The target was a coral AAA+ ATPase domain-containing protein: MFKCVEPGFSFKSPSNILIVGPTSCGKTTFLHHLLSENLDLFDERPPRVHYCYGSWQNKFDDMQRHGIEFFKGVPTHDDLTTWFGDKRGGILVLDDLMSEGGYDREILNLFTQYSHHMNVTVCYLCQDMFPQGKYAKTISWNTQYIIAFKNPRDKVALRTLLLQIYPTKWLPVMDIYNACTDRPYGYLLFDVHPASRDSTRLLSHLLRHEGCVRCYREK

The starting design was a 91-residue minibinder: GMTPEEKKQDKQDIAKFLERLQRNMRKVKREQKEVRARGGGGEDEEELKDLEDEFAWLAFQFQLVMILYAALDPDSEYLKEQKEWLARIQQ

A model of the two together, with the target as the first chain:
Amino acid sequence: MFKCVEPGFSFKSPSNILIVGPTSCGKTTFLHHLLSENLDLFDERPPRVHYCYGSWQNKFDDMQRHGIEFFKGVPTHDDLTTWFGDKRGGILVLDDLMSEGGYDREILNLFTQYSHHMNVTVCYLCQDMFPQGKYAKTISWNTQYIIAFKNPRDKVALRTLLLQIYPTKWLPVMDIYNACTDRPYGYLLFDVHPASRDSTRLLSHLLRHEGCVRCYREK
Amino acid sequence: GMTPEEKKQDKQDIAKFLERLQRNMRKVKREQKEVRARGGGGEDEEELKDLEDEFAWLAFQFQLVMILYAALDPDSEYLKEQKEWLARIQQ
């Protein structure tokens, strides 16, 4: 069984963050709050945010007013060097760009080399928990935080993730996930960073307006 | 508490997911065969390594999803067939 406690939480920078859920599940709303009002949630406040997108959304207008720099498409190496070459770090958002076929080497390098070498935290938004393609394993293994929103159409993928992390306790964790995602725009964070304690891997209510951070520990 | 109807639907959803994984694994095997037929050098060797990693990842996912199916129906003939299928394609 699990119990809820209220610890502090910070994203360990730099890191790779996977944000998973279908269209309109709350991913962009979460990022709006995170990037506009909650940058102190990172253990080192990022000095800049670059948001790479496929299709413009109305919500981006307000995010742009908060200083978020928007870029249509997949950034090239030259783009990344221009934005992050001074190694002062920041956040790079990739909004549904890897759902298209024909991944290129640049996106793989974002998850394996550039985040570490340029001190960049990468937030990758996707609809599938287990994206397909030749680089899917490498992306999954280099992800430190998974933020999972409600997905009423594909519940099998989440259960395979839970079974991977919690081979004996995945059913109680599924109950926690269902309770957390039953909220409007609700989510559950899976902290799989190697430096994090095993007892603090399941979290919710990360954003200031949600109250205190909640952690779901094994009893 | 899962009703018989909910259990039947869940098994169907899991089976659809397994079928998707099977299609993807067969696709990777075809791609490996195509790359080997080209007989290229270092770029083809790197591509074959990437395809092998993709296949291993898909096979790992397939094994996890079979565990979900087994939680609902551990002695099903369908599950036995899926285990045999996985063993054959991994050879």

The site combined target loops carrying F130, K134 and V156 with helices carrying K137, W141, T160 and L163, and it included two arginines, R105 and R159. Helices 1 and 2 of the binder lay against this surface. Throughout, residues numbered above 100 are the target's and all others are the binder's. Every structure and every effect on binding was computed rather than measured, and each variant was compared with the baseline, the best design up to that point.

With D13→H + F17→L + N24→Y, all on helix 1, predicted binding went down sharply. In the starting design, D13 had grazed the target's V156, F17 had rested against V156 and A157, and N24 had hydrogen-bonded to Q132. The variant could not be placed reliably on the target, and the loss could not be assigned to any one edit.

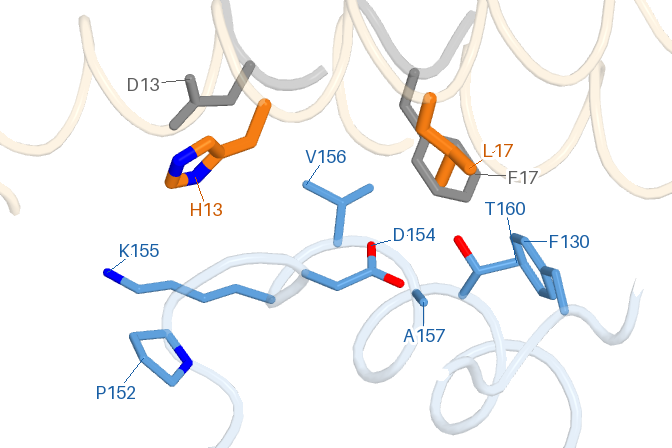
F17→L and D13→H near the target's F130, V156 and A157, with old side chains in gray, new ones in orange and target residues in blue. The close-ups each come from a single predicted structure, whose polar contacts are dashed; the text counts only contacts that most of the models share.

With Q61→N on helix 2, the modelled complex seemed more tightly bound. Asparagine kept the contact with the target's F130 and added a hydrogen bond to Q164. F130 also changed partners, losing W57 and gaining F17 and L21. An amide shorter by one carbon may have let both helices settle around that ring. This variant became the baseline.

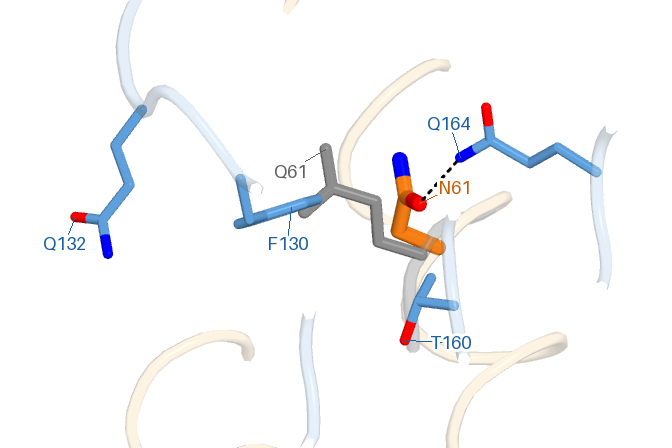
Q61→N among the target's F130, Q132, T160 and Q164.

The edit E47→F on helix 2 left predicted affinity about as it was. The glutamate had only brushed the target's K134, and the phenylalanine found no lasting partner, while E54 lost its contact with G133. A hydrophobic ring presumably offered little where it had nothing to cover, and it was not kept.

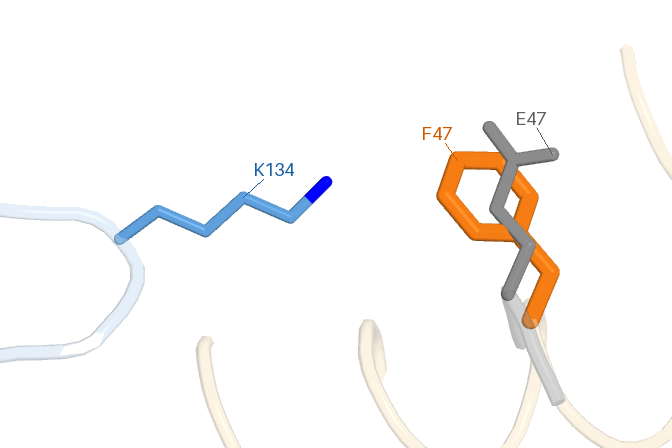
E47→F beside the target's K134.

When F17→L was made alone, predicted binding fell steeply. Phenylalanine had spanned the target's F130, V156 and A157, whereas leucine reached F130 and V156 but not A157. V156 also gained I14 as a neighbor and lost V65. Since both side chains are hydrophobic, the broad, flat shape of the ring probably mattered, and F17 stayed.

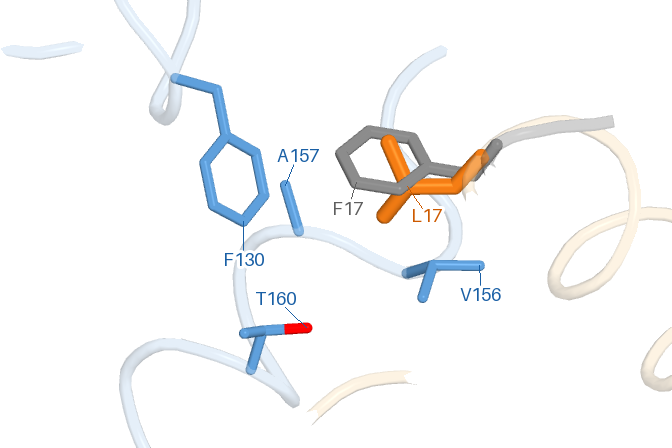
F17→L near the target's F130, V156 and A157.

With E54→R on helix 2, the computed complex seemed about as tightly bound as before. Glutamate had lain against the target's G133 and K134, and arginine retained only K134. Tolerance of a charge reversal next to a lysine suggested that this contact owed little to charge. The baseline was unchanged.

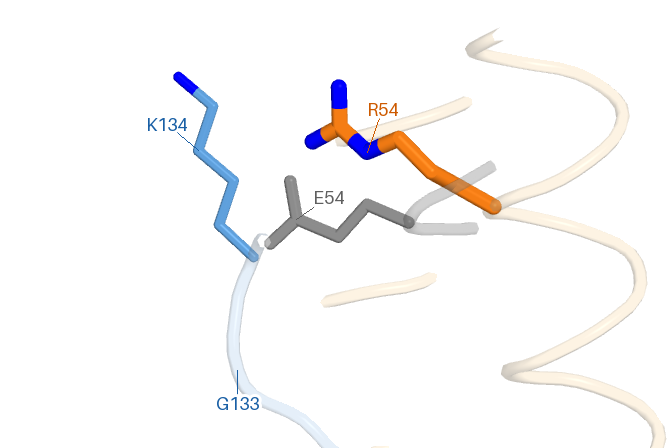
E54→R beside the target's G133 and K134.

The pair N24→Q + W57→I greatly weakened predicted affinity and was set aside. Q24 lost the hydrogen bond to the target's Q132. On helix 2, W57 had covered A136, K137 and S140, while isoleucine touched A136, K137 and W141. The contacts of L21 with F130 and of E54 with K134 also disappeared. Removing the large indole may have loosened the surrounding packing, although the two edits were not separated.

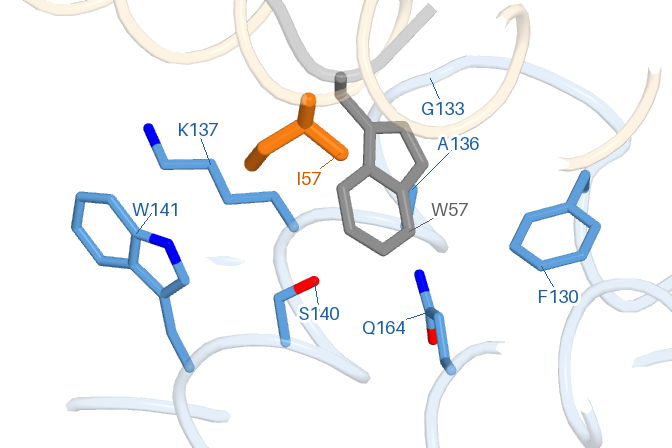
W57→I among the target's F130, A136, K137, S140 and W141.

On making E46→Y + I67→W, at opposite ends of the helix 2 interface, predicted binding went down. Tyrosine gave up the salt bridge from E46 to the target's R105 and found no steady replacement. Tryptophan lay against L163, as isoleucine had, so its extra bulk brought no new partner. Either the lost charge or the larger side chain could have been responsible, and neither edit was kept.

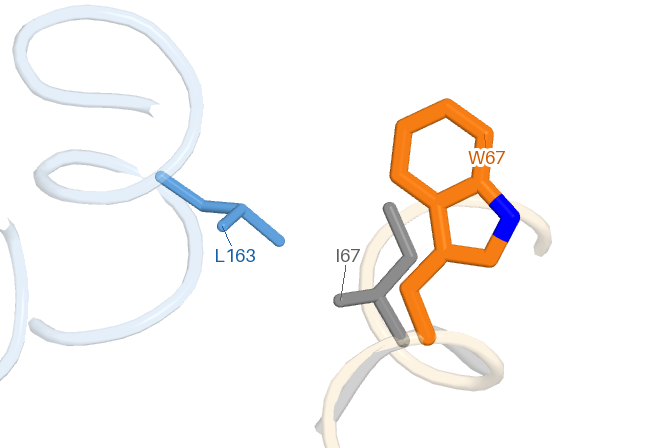
I67→W beside the target's L163.

With E46→D + E54→S, the modelled complex seemed neither tighter nor looser. Serine hydrogen-bonded to the target backbone at K134 and A136, and salt bridges appeared from R20 to D154 and from E47 to K134. However, positions 46 and 50 both lost their bridges to R105, F60 slipped from Q164, and I67 left L163. The gains and losses apparently cancelled, and the baseline stood.

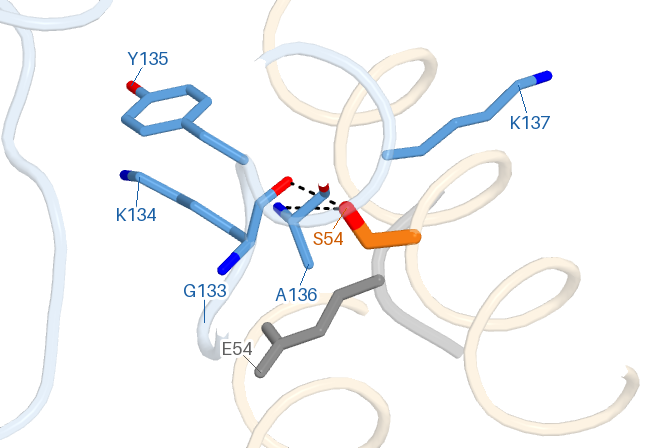
E54→S alongside target residues G133 to K137.

The helix 2 combination D50→N + D53→L + E54→R weakened expected affinity severely and was dropped. N50 exchanged the salt bridge with the target's R105 for contact with K134 and a hydrogen bond to Y135. L53 lost a light touch on K137, and R54 only skimmed Q132 to K134. Because E54→R had been tolerated alone, the cost probably came from the other edits or from removing three acids together opposite a basic surface.

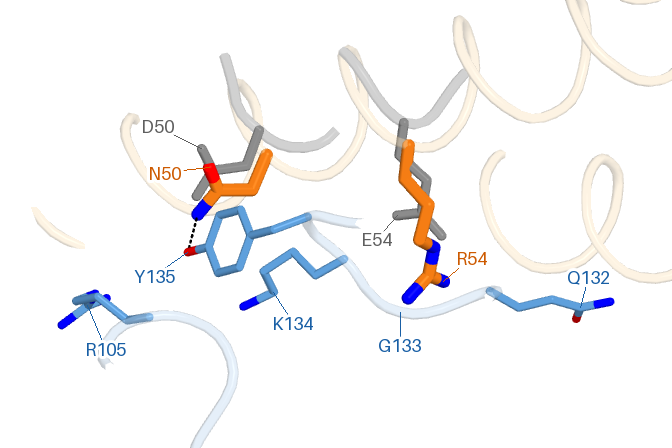
E54→R and D50→N near the target's R105, K134 and Y135.

With W57→N, predicted binding declined. Of the tryptophan's target partners, A136, K137 and S140, asparagine kept only K137, and L21 again parted from F130. A small polar side chain seemed unable to fill the space occupied by the indole, so W57 remained.

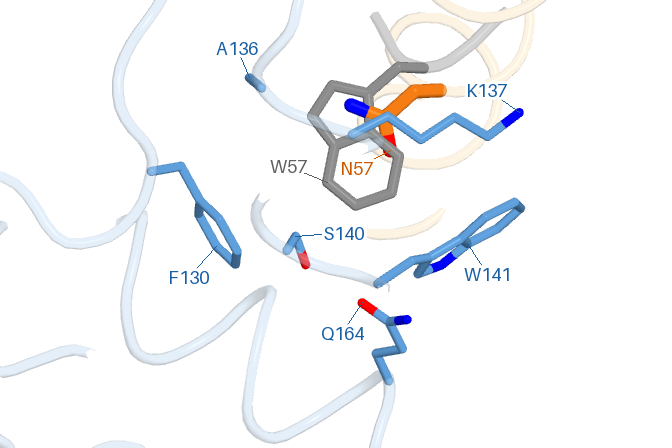
W57→N among the target's F130, A136, K137 and S140.

With N24→H + N61→V, the computed complex seemed more loosely bound. Histidine lay against the target's Q132 and hydrogen-bonded to its backbone. Valine still touched F130 but could not hydrogen-bond to Q164. F130 also returned to W57 and lost F17 and L21, reversing the rearrangement seen with Q61→N. This pointed toward position 61 without isolating it, and both edits were discarded.

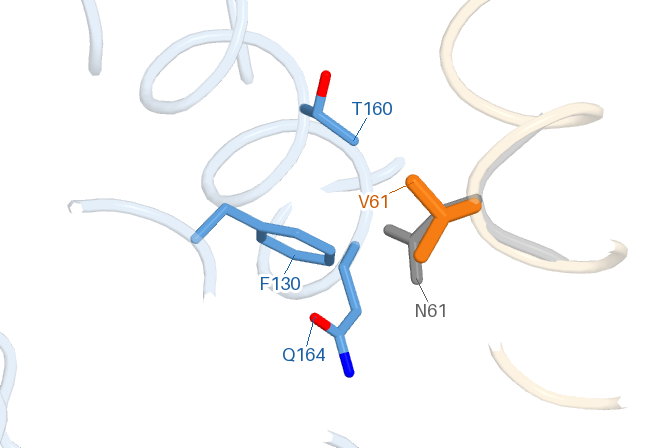
N61→V near the target's F130, T160 and Q164.

The single edit D53→H lowered predicted affinity and was not kept. Aspartate had made only glancing contact with the target's K137, histidine had no steady partner, and W57 lost A136. These small changes explained the result only partly, though an acid can attract a nearby lysine without close packing.

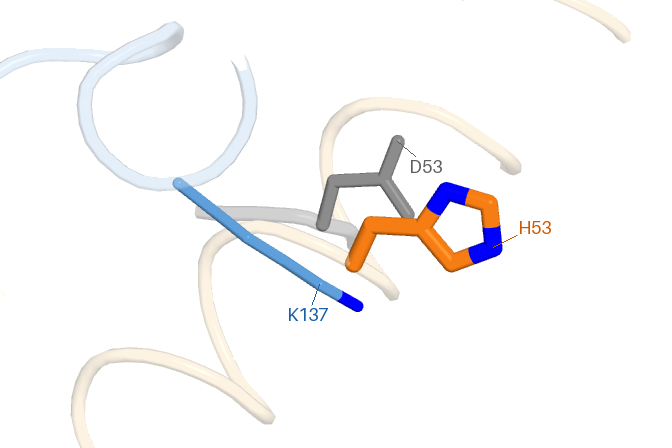
D53→H beside the target's K137.

When D10→N + E54→R was tried, predicted binding dropped far below the baseline. D10, on helix 1, had formed a salt bridge with the target's R159, and E54 had touched G133 and K134. No dependable arrangement of the new complex emerged. As E54→R alone had changed little, loss of the charge at position 10 was the likelier cause, although a joint effect remained possible.

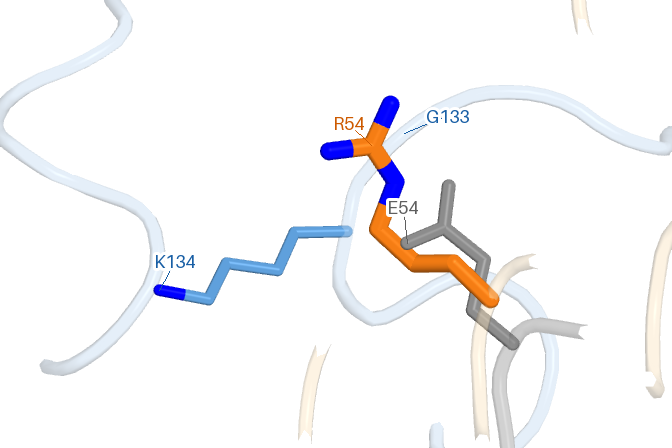
E54→R near the target's G133 and K134.

With N24→E + K27→R on helix 1, the modelled complex seemed more tightly bound. E24 gave up the hydrogen bond to the target's Q132 and only grazed Q132 and G133. R27 lightly reached G133 and K134, where lysine had made no steady contact. Elsewhere, W57 regained F130 and E54 lost G133. The contacts did not clearly explain the gain, but both edits passed into the baseline.

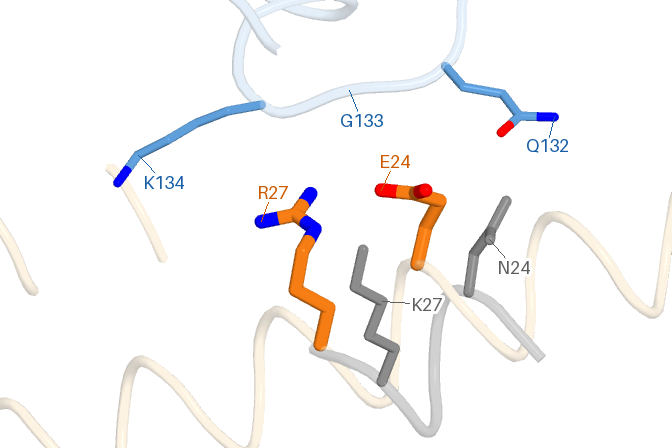
N24→E and K27→R beside the target's Q132, G133 and K134.

The helix 1 set F17→L + E24→Y + E31→K greatly reduced expected affinity and was rejected. In the baseline, F17 had covered the target's F130, V156 and A157, E24 had brushed Q132 and G133, and E31 had formed a salt bridge with K134. The variant's placement was too uncertain to interpret. F17→L had already been costly alone, and a lysine facing K134 may have added repulsion.

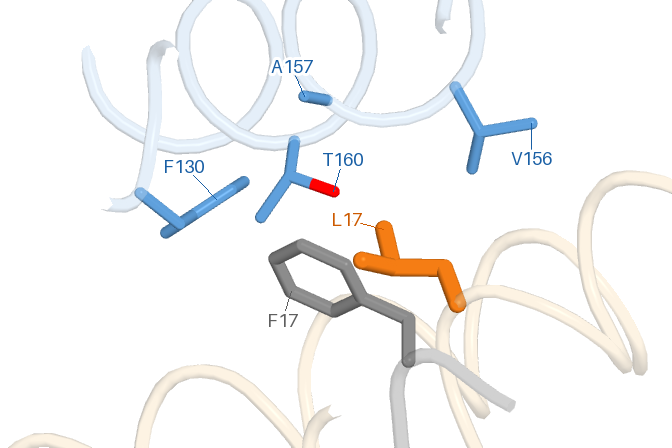
F17→L among the target's F130, V156, A157 and T160.

With D53→E + F60→N + V65→T on helix 2, predicted binding went up. In this baseline D53 already touched the target's K137 and W141, and the longer glutamate kept both while adding a salt bridge to K137. T65 replaced valine's packing against V156 and T160 with a hydrogen bond to T160. Position 60 remained at the fringe of Q164, I14 gained V156, and N61 lost its hydrogen bond to Q164. The new polar pairings plausibly helped, though no edit was tested alone. All three were kept.

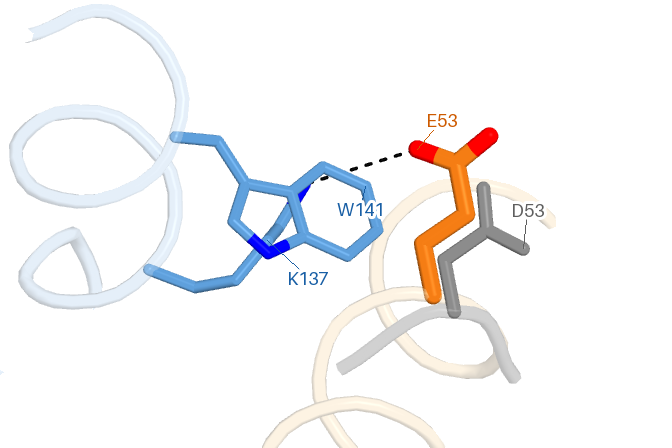
D53→E beside the target's K137 and W141.

The best design carried N24→E + K27→R + D53→E + F60→N + Q61→N + V65→T. Its interface was modelled with confidence, and it was predicted to bind far better than the start.

Its sequence was: GMTPEEKKQDKQDIAKFLERLQREMRRVKREQKEVRARGGGGEDEEELKDLEEEFAWLANNFQLTMILYAALDPDSEYLKEQKEWLARIQQ

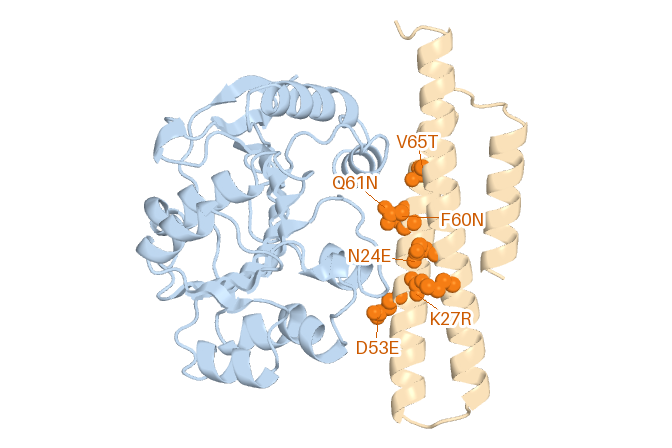
The whole final complex, with the target in pale blue, the binder in pale orange and side chains that differ from the start as orange spheres.

Taken together, the predictions favored a well-filled hydrophobic center, with an aromatic ring at binder position 17 against the target's F130, V156 and A157, and a tryptophan at 57 spanning F130 and the helix from A136 to W141. L21 and L58 also met F130, and L64, I67 and L68 lined the region around L163, although none of these was tested singly. The short amide of N61 suited the space beside F130, and a threonine at 65 could pair with T160.

Around this center, the predictions favored acids facing the target's basic residues: D10 with R159, E31 with K134, D50 with R105 and E53 with K137. Much of that evidence came from combined edits, and positions 47 and 54 tolerated other chemistry. The changes they disfavored were shrinking F17 or W57, replacing the acid at 53 with histidine, and removing several acids at once.